# Interface mutations in a minibinder against a Prevotella HxlR-type protein

A lysine at the start of a target helix, directly after a loop aspartate, is the landmark of this binding site. The target is an HTH hxlR-type domain-containing protein from unclassified Prevotella, and the sequence shown may be one domain of it. All structures and binding effects described here are computed predictions, not measurements.

Target sequence: MDKNNNICLGDTLFPDCPVRNILARIGDKWSLLLMHQMMHHQEPMRFSDIRKAIPDISQKVLTSTLRNLEADGFLVRKVYAEVPPHTEYTLTPRAHSFMAACRPMVDWAIDNFAAIMKDRIKTSARRTHCEGASA

Starting binder sequence: SSEELKEMMDEINEAMDENDELMDEFLKEAEESGDEEEREALDLLILISAIIQIILVAIYIYLREKLKQQ

This is the structural model for those sequences.
């Protein structure tokens, strides 16, 4: 019976869409870059604003990334019926919650990145010094 | 220097692309596996890859801000 298990979180909570699929969709390079840019912009962003903020992203990839994040409830798209009409994108509370959950890990990496690189350089210099010191 | 920052950013960008490809491979293997233990191991690998990607994106953004200040 059920001695295995307690709960396998992915398969029990989301049998048609396992947690692994969700993690892969939102944890990819472009989704994370997009959510970060929108988080720091603090205003709704137009498609062109996003392209300026992430110049390396192709229009096709940006369109599919936005569509996937909208479908997973991480952003909303709003069309303004002006002449000409325009579209704005904003992050949802779900996206803000996700980025807040990531924040401690990001802060740790940024705070320690310079120290780690300094220690690595010091180790390399010590190794080179030992190798260069002849008798 | 500005050129060293750009080179580091290019390396991190490539690592992010490779990590995305690896995550896609793990996902495909998990979908094809009939073995629950193998799927659980692949779930862990995908979680680790997502964590690594969060860190890589953070470092990329940090370096980009440093480049803008130069």
């Amino acid at each position: 019976m059920d001695k295995n298990n307690n709960i396998c979180l992915g398969d029990t909570l989301f049998p048609d869409c396992p947690v692994r699929n969700i993690l892969a969709r939102i944890g990819d390079k472009w989704s994370l870059l997009l959510m970060h840019q929108m988080m720091h912009h603090q205003e709704p962003m137009r498609f062109s604003d996003i392209r300026k903020a992430i110049p390396d992203i192709s229009q096709k990839v940006l369109t599919s990334t936005l569509r996937n994040l909208e479908a997973d409830g991480f952003l909303v798209r709003k069309v303004y019926a002006e002449v000409p009409p325009h579209t704005e994108y904003t992050l949802t509370p779900r996206a803000h919650s996700f980025m807040a959950a990531c924040r401690p890990m990001v802060d740790w990496a940024i705070d320690n990145f310079a120290a780690i690189m300094k220690d690595r350089i010091k180790t390399s210099a010590r190794r080179t010094h030992c190798e260069g010191a002849s008798a | 220097s500005s050129e060293e920052l750009k080179e580091m950013m290019d390396e991190i960008n490539e690592a992010m692309d490779e990590n995305d490809e690896l995550m896609d491979e793990f996902l495909k293997e998990a979908e094809e596996s009939g073995d629950e233990e193998e799927r659980e191991a692949l779930d862990l690998l995908i979680l680790i890859s997502a964590i690594i990607q969060i860190i890589l994106v953070a470092i990329y953004i940090y370096l980009r801000e440093k480049l803008k200040q130069q």

The 70-residue binder uses two helices. On helix 1, N13, M16, D17 and D20 surround the landmark lysine, target K29. Helix 2 forms a salt bridge from D43 to target R20, then runs along a largely nonpolar surface that includes target L23, L32, L33, M105, V106 and F113. Each step mutates the best design so far and is compared with it.

## The arginine and the nonpolar surface

Step 1 makes R39→Q and D43→M, and predicted binding deteriorates sharply. The glutamine removes a positive charge near target R20 and only grazes target L13 and F14. The methionine lies against target F14 and R20 but cannot keep the aspartate's salt bridge, and binder L27 also loses contact with R20. The lost charge pair plausibly outweighs any relief from repulsion.

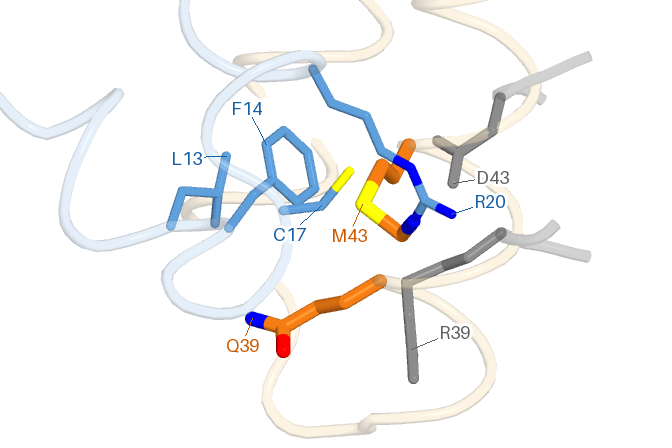
D43→M and R39→Q near target L13, F14 and R20, with old side chains gray, new ones orange and target residues blue. Only one of the repeated predictions is pictured each time, with dashes for its possible hydrogen bonds; a bond that most other predictions lack is treated as absent in the text.

In step 2, L27→H, A58→E and I61→S appear to compromise binding in the model. The histidine stays against target R20 and hydrogen-bonds to N21. The glutamate reaches target I110 as well as V106, placing a charge among nonpolar groups, while the serine retains little of the isoleucine's contact with target L33 and H36. Either change on helix 2 could cost more than the hydrogen bond returns.

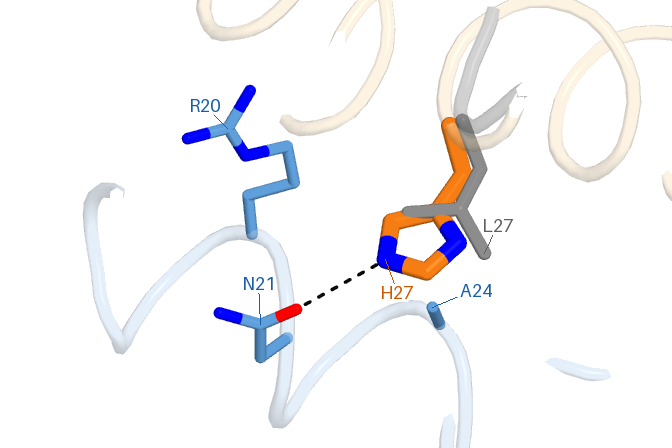
L27→H beside target R20, N21 and A24, with the old binder laid onto the new pose.

Step 3 combines M23→L and I59→H. Predicted affinity is much lower, and the binder cannot be placed reliably on the target. Previously the methionine rested on target A24 and the isoleucine on target F113. A polar histidine may suit that aromatic patch poorly, but there are no dependable new contacts to assign a cause.

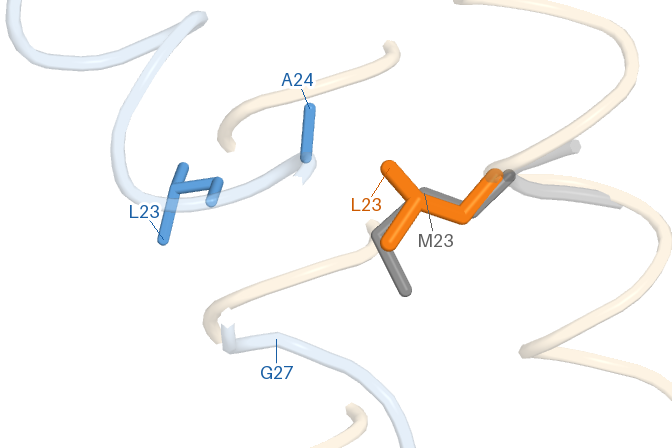
M23→L near target L23, A24 and G27.

With Y60→M and I61→R in step 4, the complex is expected to form less readily. Both original side chains cover target L33. The methionine makes no lasting contact, and the arginine keeps target H36 but reaches away to hydrogen-bond with H40. The binder shifts, and the loss of cover on target L33 is a possible reason for the decline.

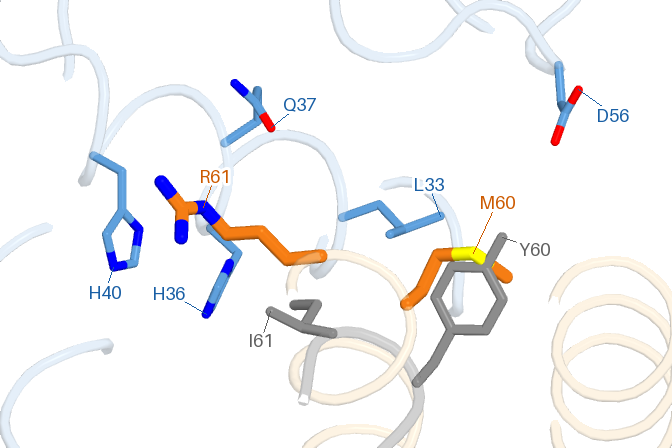
I61→R and Y60→M near target L33, H36, Q37 and H40.

Step 5, M23→K with L27→V, likely wins on binding in the prediction, and both mutations are carried forward. Where the methionine simply touched target A24, the lysine hydrogen-bonds to its backbone. The valine gives up the leucine's contacts with target R20 and N21 and only brushes A24. The new bond may explain the gain, although neither mutation is tested alone.

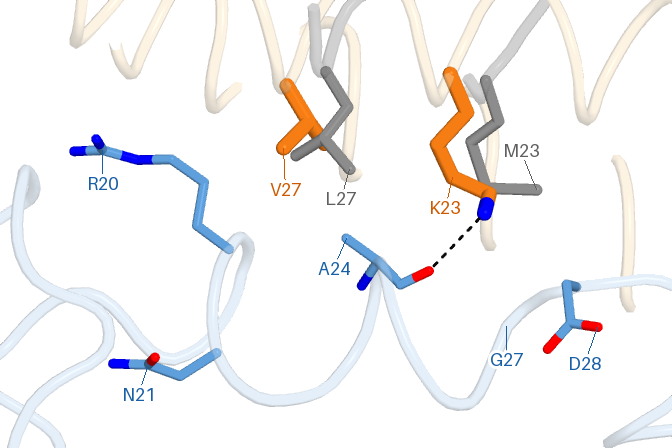
M23→K and L27→V near target R20, N21 and A24.

In step 6, E40→R, A58→G and I59→L help predicted binding, and all are kept. Position 40 has no stable target contact before or after. The glycine loses most of the alanine's contact with target V106, while the leucine meets target I110 and F113, which the isoleucine does not steadily reach in the step 5 design. Binder R64 also gains a hydrogen bond to target Q37. A smaller residue at 58 may let this end of the helix settle more favorably.

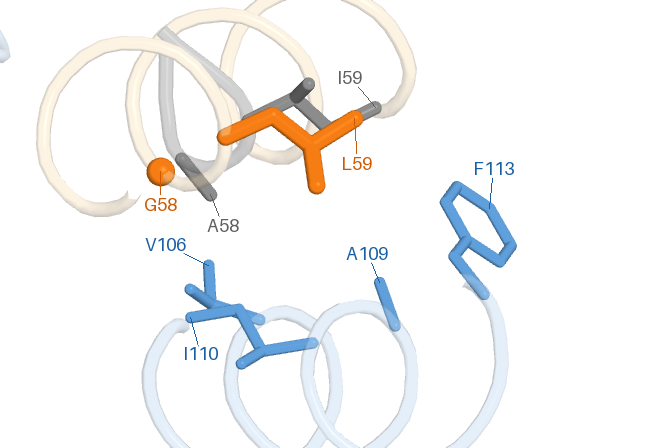
I59→L and A58→G facing target V106, I110 and F113.

## The lysine and the middle of helix 2

Step 7 introduces M16→E, L47→V and V57→A, and modelled binding deteriorates severely. The glutamate replaces packing against target K29 with a salt bridge, but the binder shifts and its D17 loses the existing bridge to that lysine. The valine at 47 leaves target L23 for F14, and the alanine touches target K29 and L32 instead of L32 and L33. Shortening these nonpolar side chains may unseat the helix.

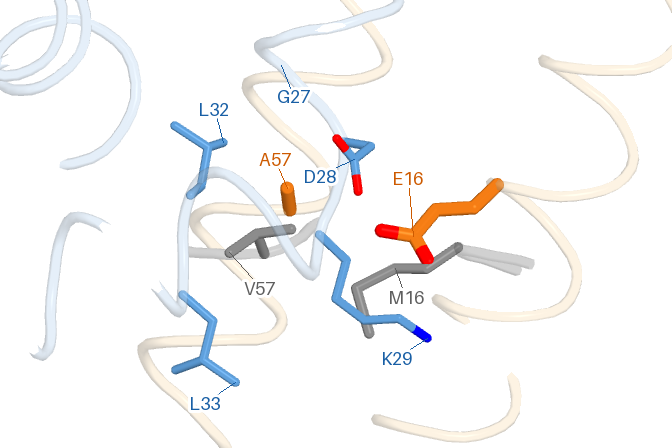
V57→A and M16→E around target K29, L32 and L33.

According to the calculation, A30→P, E36→L and I54→Y in step 8 appear to compromise binding greatly. The tyrosine keeps the isoleucine's contacts with target L32 and C102, adds H36, M99 and V106, and hydrogen-bonds to the M99 backbone. Binder position 36 stays off the target, and the proline loses the alanine's contact with target R20. Despite its wider reach, the ring may crowd the site, or the proline may disrupt helix 1.

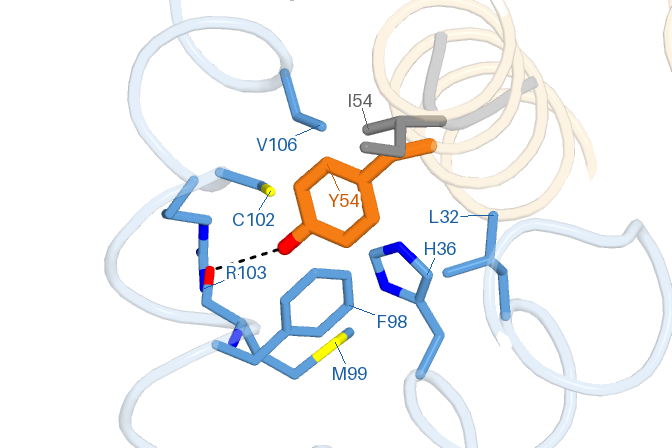
I54→Y among target L32, H36, M99, C102 and V106.

Consider step 9, with D20→N, I54→Y and I55→W. Predicted affinity falls steeply, and no trustworthy binding arrangement emerges. Beforehand, the aspartate hydrogen-bonds to the backbone of target K29, while the isoleucines cover target L32 and C102 (from 54) and M105 and F113 (from 55). Adjacent aromatic rings may be too bulky here, though the asparagine could also contribute.

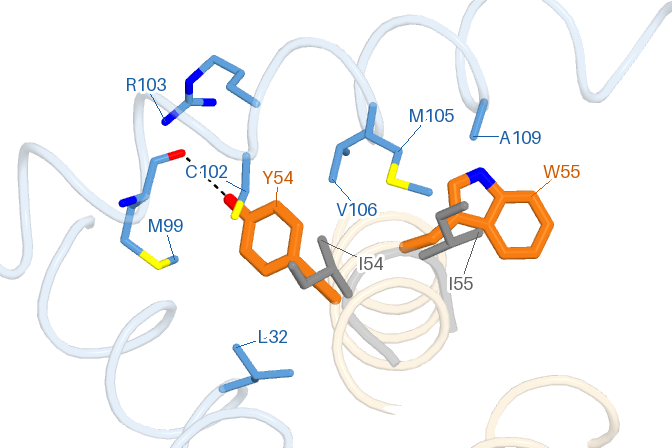
I54→Y and I55→W near target L32, C102, M105 and V106.

If the binder takes I46→P and V57→S, as in step 10, the complex is predicted to form less readily. The serine preserves the valine's contacts with target L32 and L33 and adds a hydrogen bond to H36. The proline loses the isoleucine's contact with target R20 and, lacking a backbone amide hydrogen, may weaken helix 2. The serine's polarity beside two leucines is another possible cost.

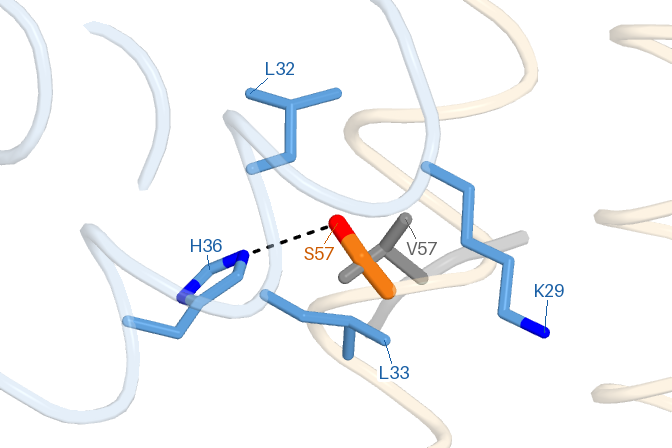
V57→S beside target L32, L33 and H36.

Step 11, comprising M16→K, A30→E and E36→Q, likely loses heavily on modelled binding. The glutamate turns a simple contact with target R20 into a salt bridge, and binder position 36 remains outside the interface. The new lysine hardly meets target K29, which the methionine lay against. The binder moves, and its N13 and D17 lose their bonds to K29, as might follow from repulsion between the lysines.

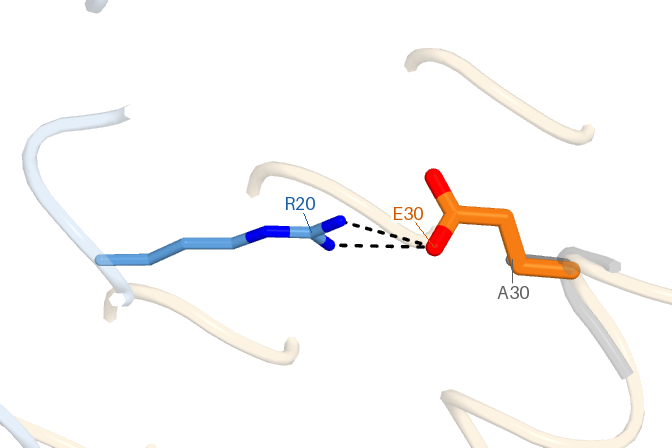
A30→E beside target R20, with the old binder laid onto the new pose.

In step 12, D20→N and A50→Q hinder predicted binding. The asparagine removes a negative charge next to target D28, yet it keeps neither that contact nor the hydrogen bond to the K29 backbone. The glutamine presses against target L23 and A24, where the alanine only skimmed L23 and G27. The binder shifts and its D17 salt bridge breaks, which could reflect either the lost backbone anchor or the added bulk.

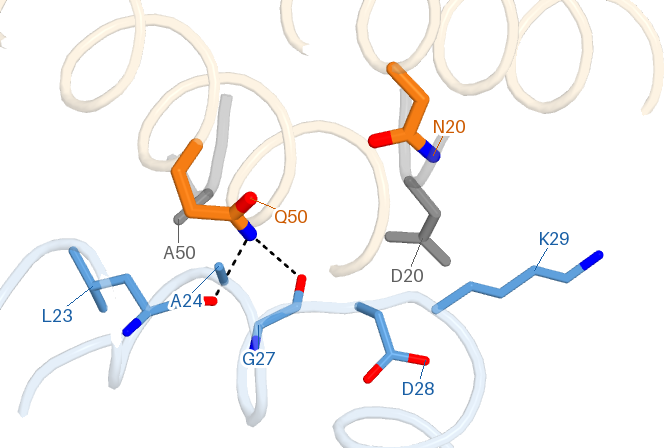
A50→Q and D20→N near target L23, A24, D28 and K29.

## The aliphatic face and its polar border

Step 13 makes L47→I, I55→L and I61→V. Predicted binding improves, and all are carried forward. The isoleucine at 47 holds target L23 and adds R20, the leucine keeps target M105 while exchanging F113 for V106, and the valine retains target H36 but releases L33. Binder I46 and A50 also gain contact with target A24 and L23, respectively. Together these conservative changes seem to refine the fit without altering its nonpolar character.

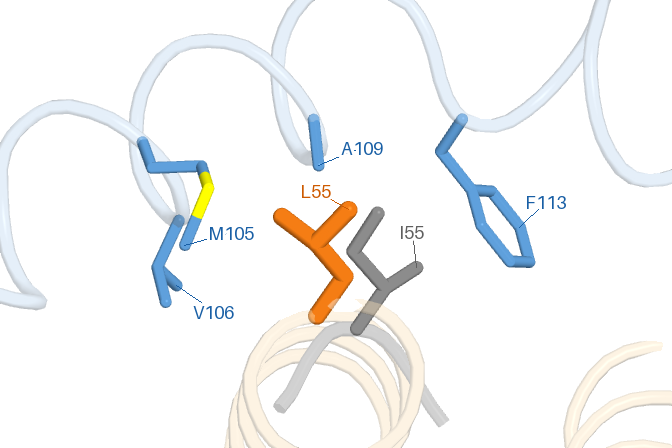
I55→L near target M105, V106 and F113.

In the model, step 14's M16→K, K23→N and R40→A appear to damage binding severely, leaving the binder's position unresolved. The mutations remove the methionine lying against target K29 and the lysine bonded to the target A24 backbone; the arginine has no steady partner to lose. Repulsion from K29 would be consistent with step 11, and asparagine may be too short to reach A24.

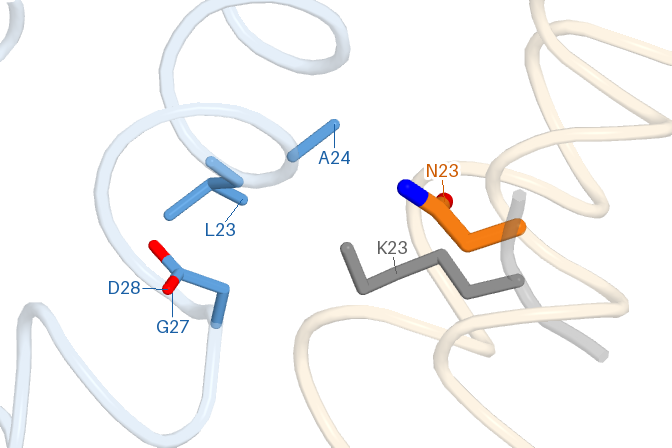
K23→N near target L23, A24, G27 and D28.

Step 15 pairs A15→D with L55→W, and computed affinity is lowered. Position 15 stays clear of the target. The tryptophan touches target M105 but loses the leucine's contact with V106. As in step 9, the large ring may fit this surface less well than an aliphatic chain, although the aspartate could separately weaken helix 1.

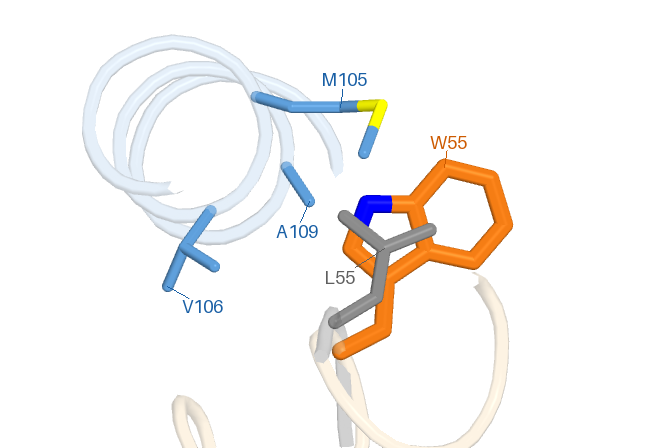
L55→W beside target M105, V106 and A109.

With N13→R and E18→P in step 16, the complex is expected to form far less readily, and the model finds no dependable placement. The asparagine hydrogen-bonded to target K29, whereas arginine brings a like charge toward it. The glutamate had no lasting target contact, but a proline in its place could bend the helix that presents the lysine's partners.

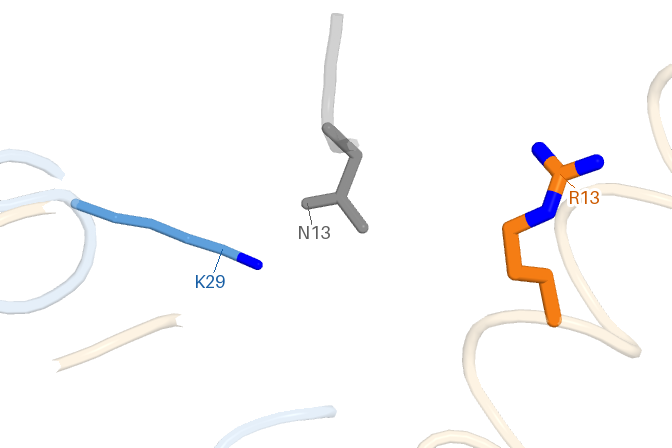
N13→R near target K29, with the variant laid onto the earlier design's pose.

Step 17, D20→H with D43→F, likely loses by a wide margin in predicted binding, and the bound arrangement is uncertain. One aspartate hydrogen-bonded to the backbone of target K29, and the other formed the salt bridge with target R20. Replacing both with neutral rings plausibly removes an anchor from each helix, in line with the earlier substitutions at these positions.

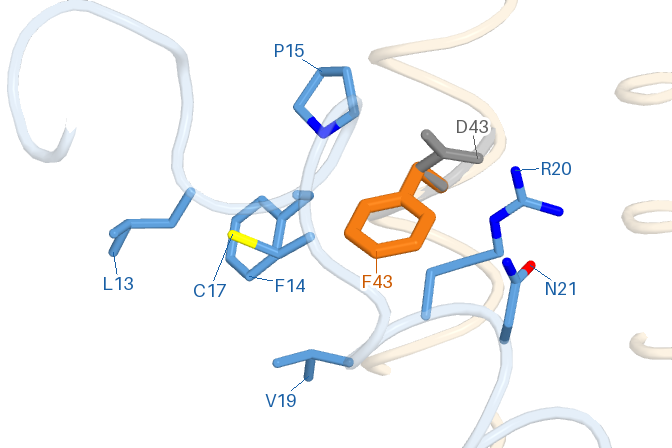
D43→F near target F14, V19 and R20, with the variant laid onto the earlier design's pose.

## What the predictions favor

The best design overall comes from step 13 and carries the mutations of steps 5, 6 and 13. It is predicted to bind far better than the starting binder, with a confidently modelled interface.

Final binder sequence: SSEELKEMMDEINEAMDENDELKDEFVKEAEESGDEEERRALDLLIIISAIIQILLVGLYVYLREKLKQQ

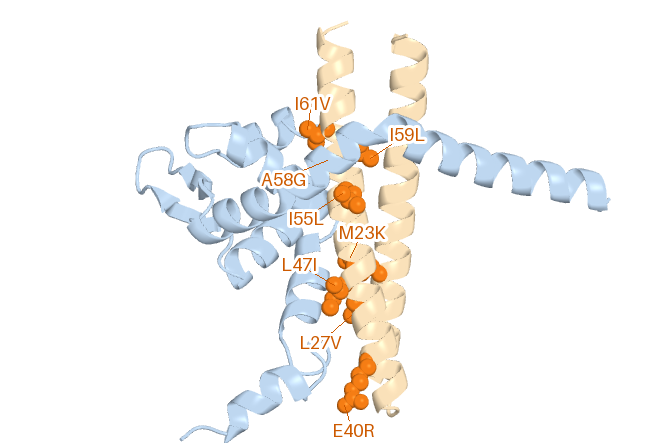
The whole final complex, with the target pale blue, the binder pale orange and side chains that differ from the start shown as orange spheres.

Because every step combines mutations, preferences at single positions are inferences. The predictions favor keeping the binder's arrangement around target K29: N13 for a hydrogen bond, M16 for nonpolar contact, D17 for a salt bridge and D20 for a backbone bond, despite the neighboring charge of target D28. They also favor acidic D43 opposite target R20, and the long K23 side chain reaching the target A24 backbone.

Along helix 2, the favored side chains are aliphatic and of modest size. Binder I46, I47 and A50 cover the region of target R20, L23 and A24; I54 and V57 meet target L32; I51 and L55 meet target M105; and V61 meets target H36. Position 58 fares best small. Binder Q53, Y62 and R64 add contacts with the target's G27–K29 stretch, I110 and Q37, respectively.

The predictions disfavor designs with positive charges at binder positions 13 or 16, loss of the aspartates at 20 or 43, large aromatic rings at 54 or 55, prolines within the helices, or polar replacements along the nonpolar face. An added hydrogen bond or salt bridge does not by itself predict a gain, especially when the binder shifts away from its existing anchors.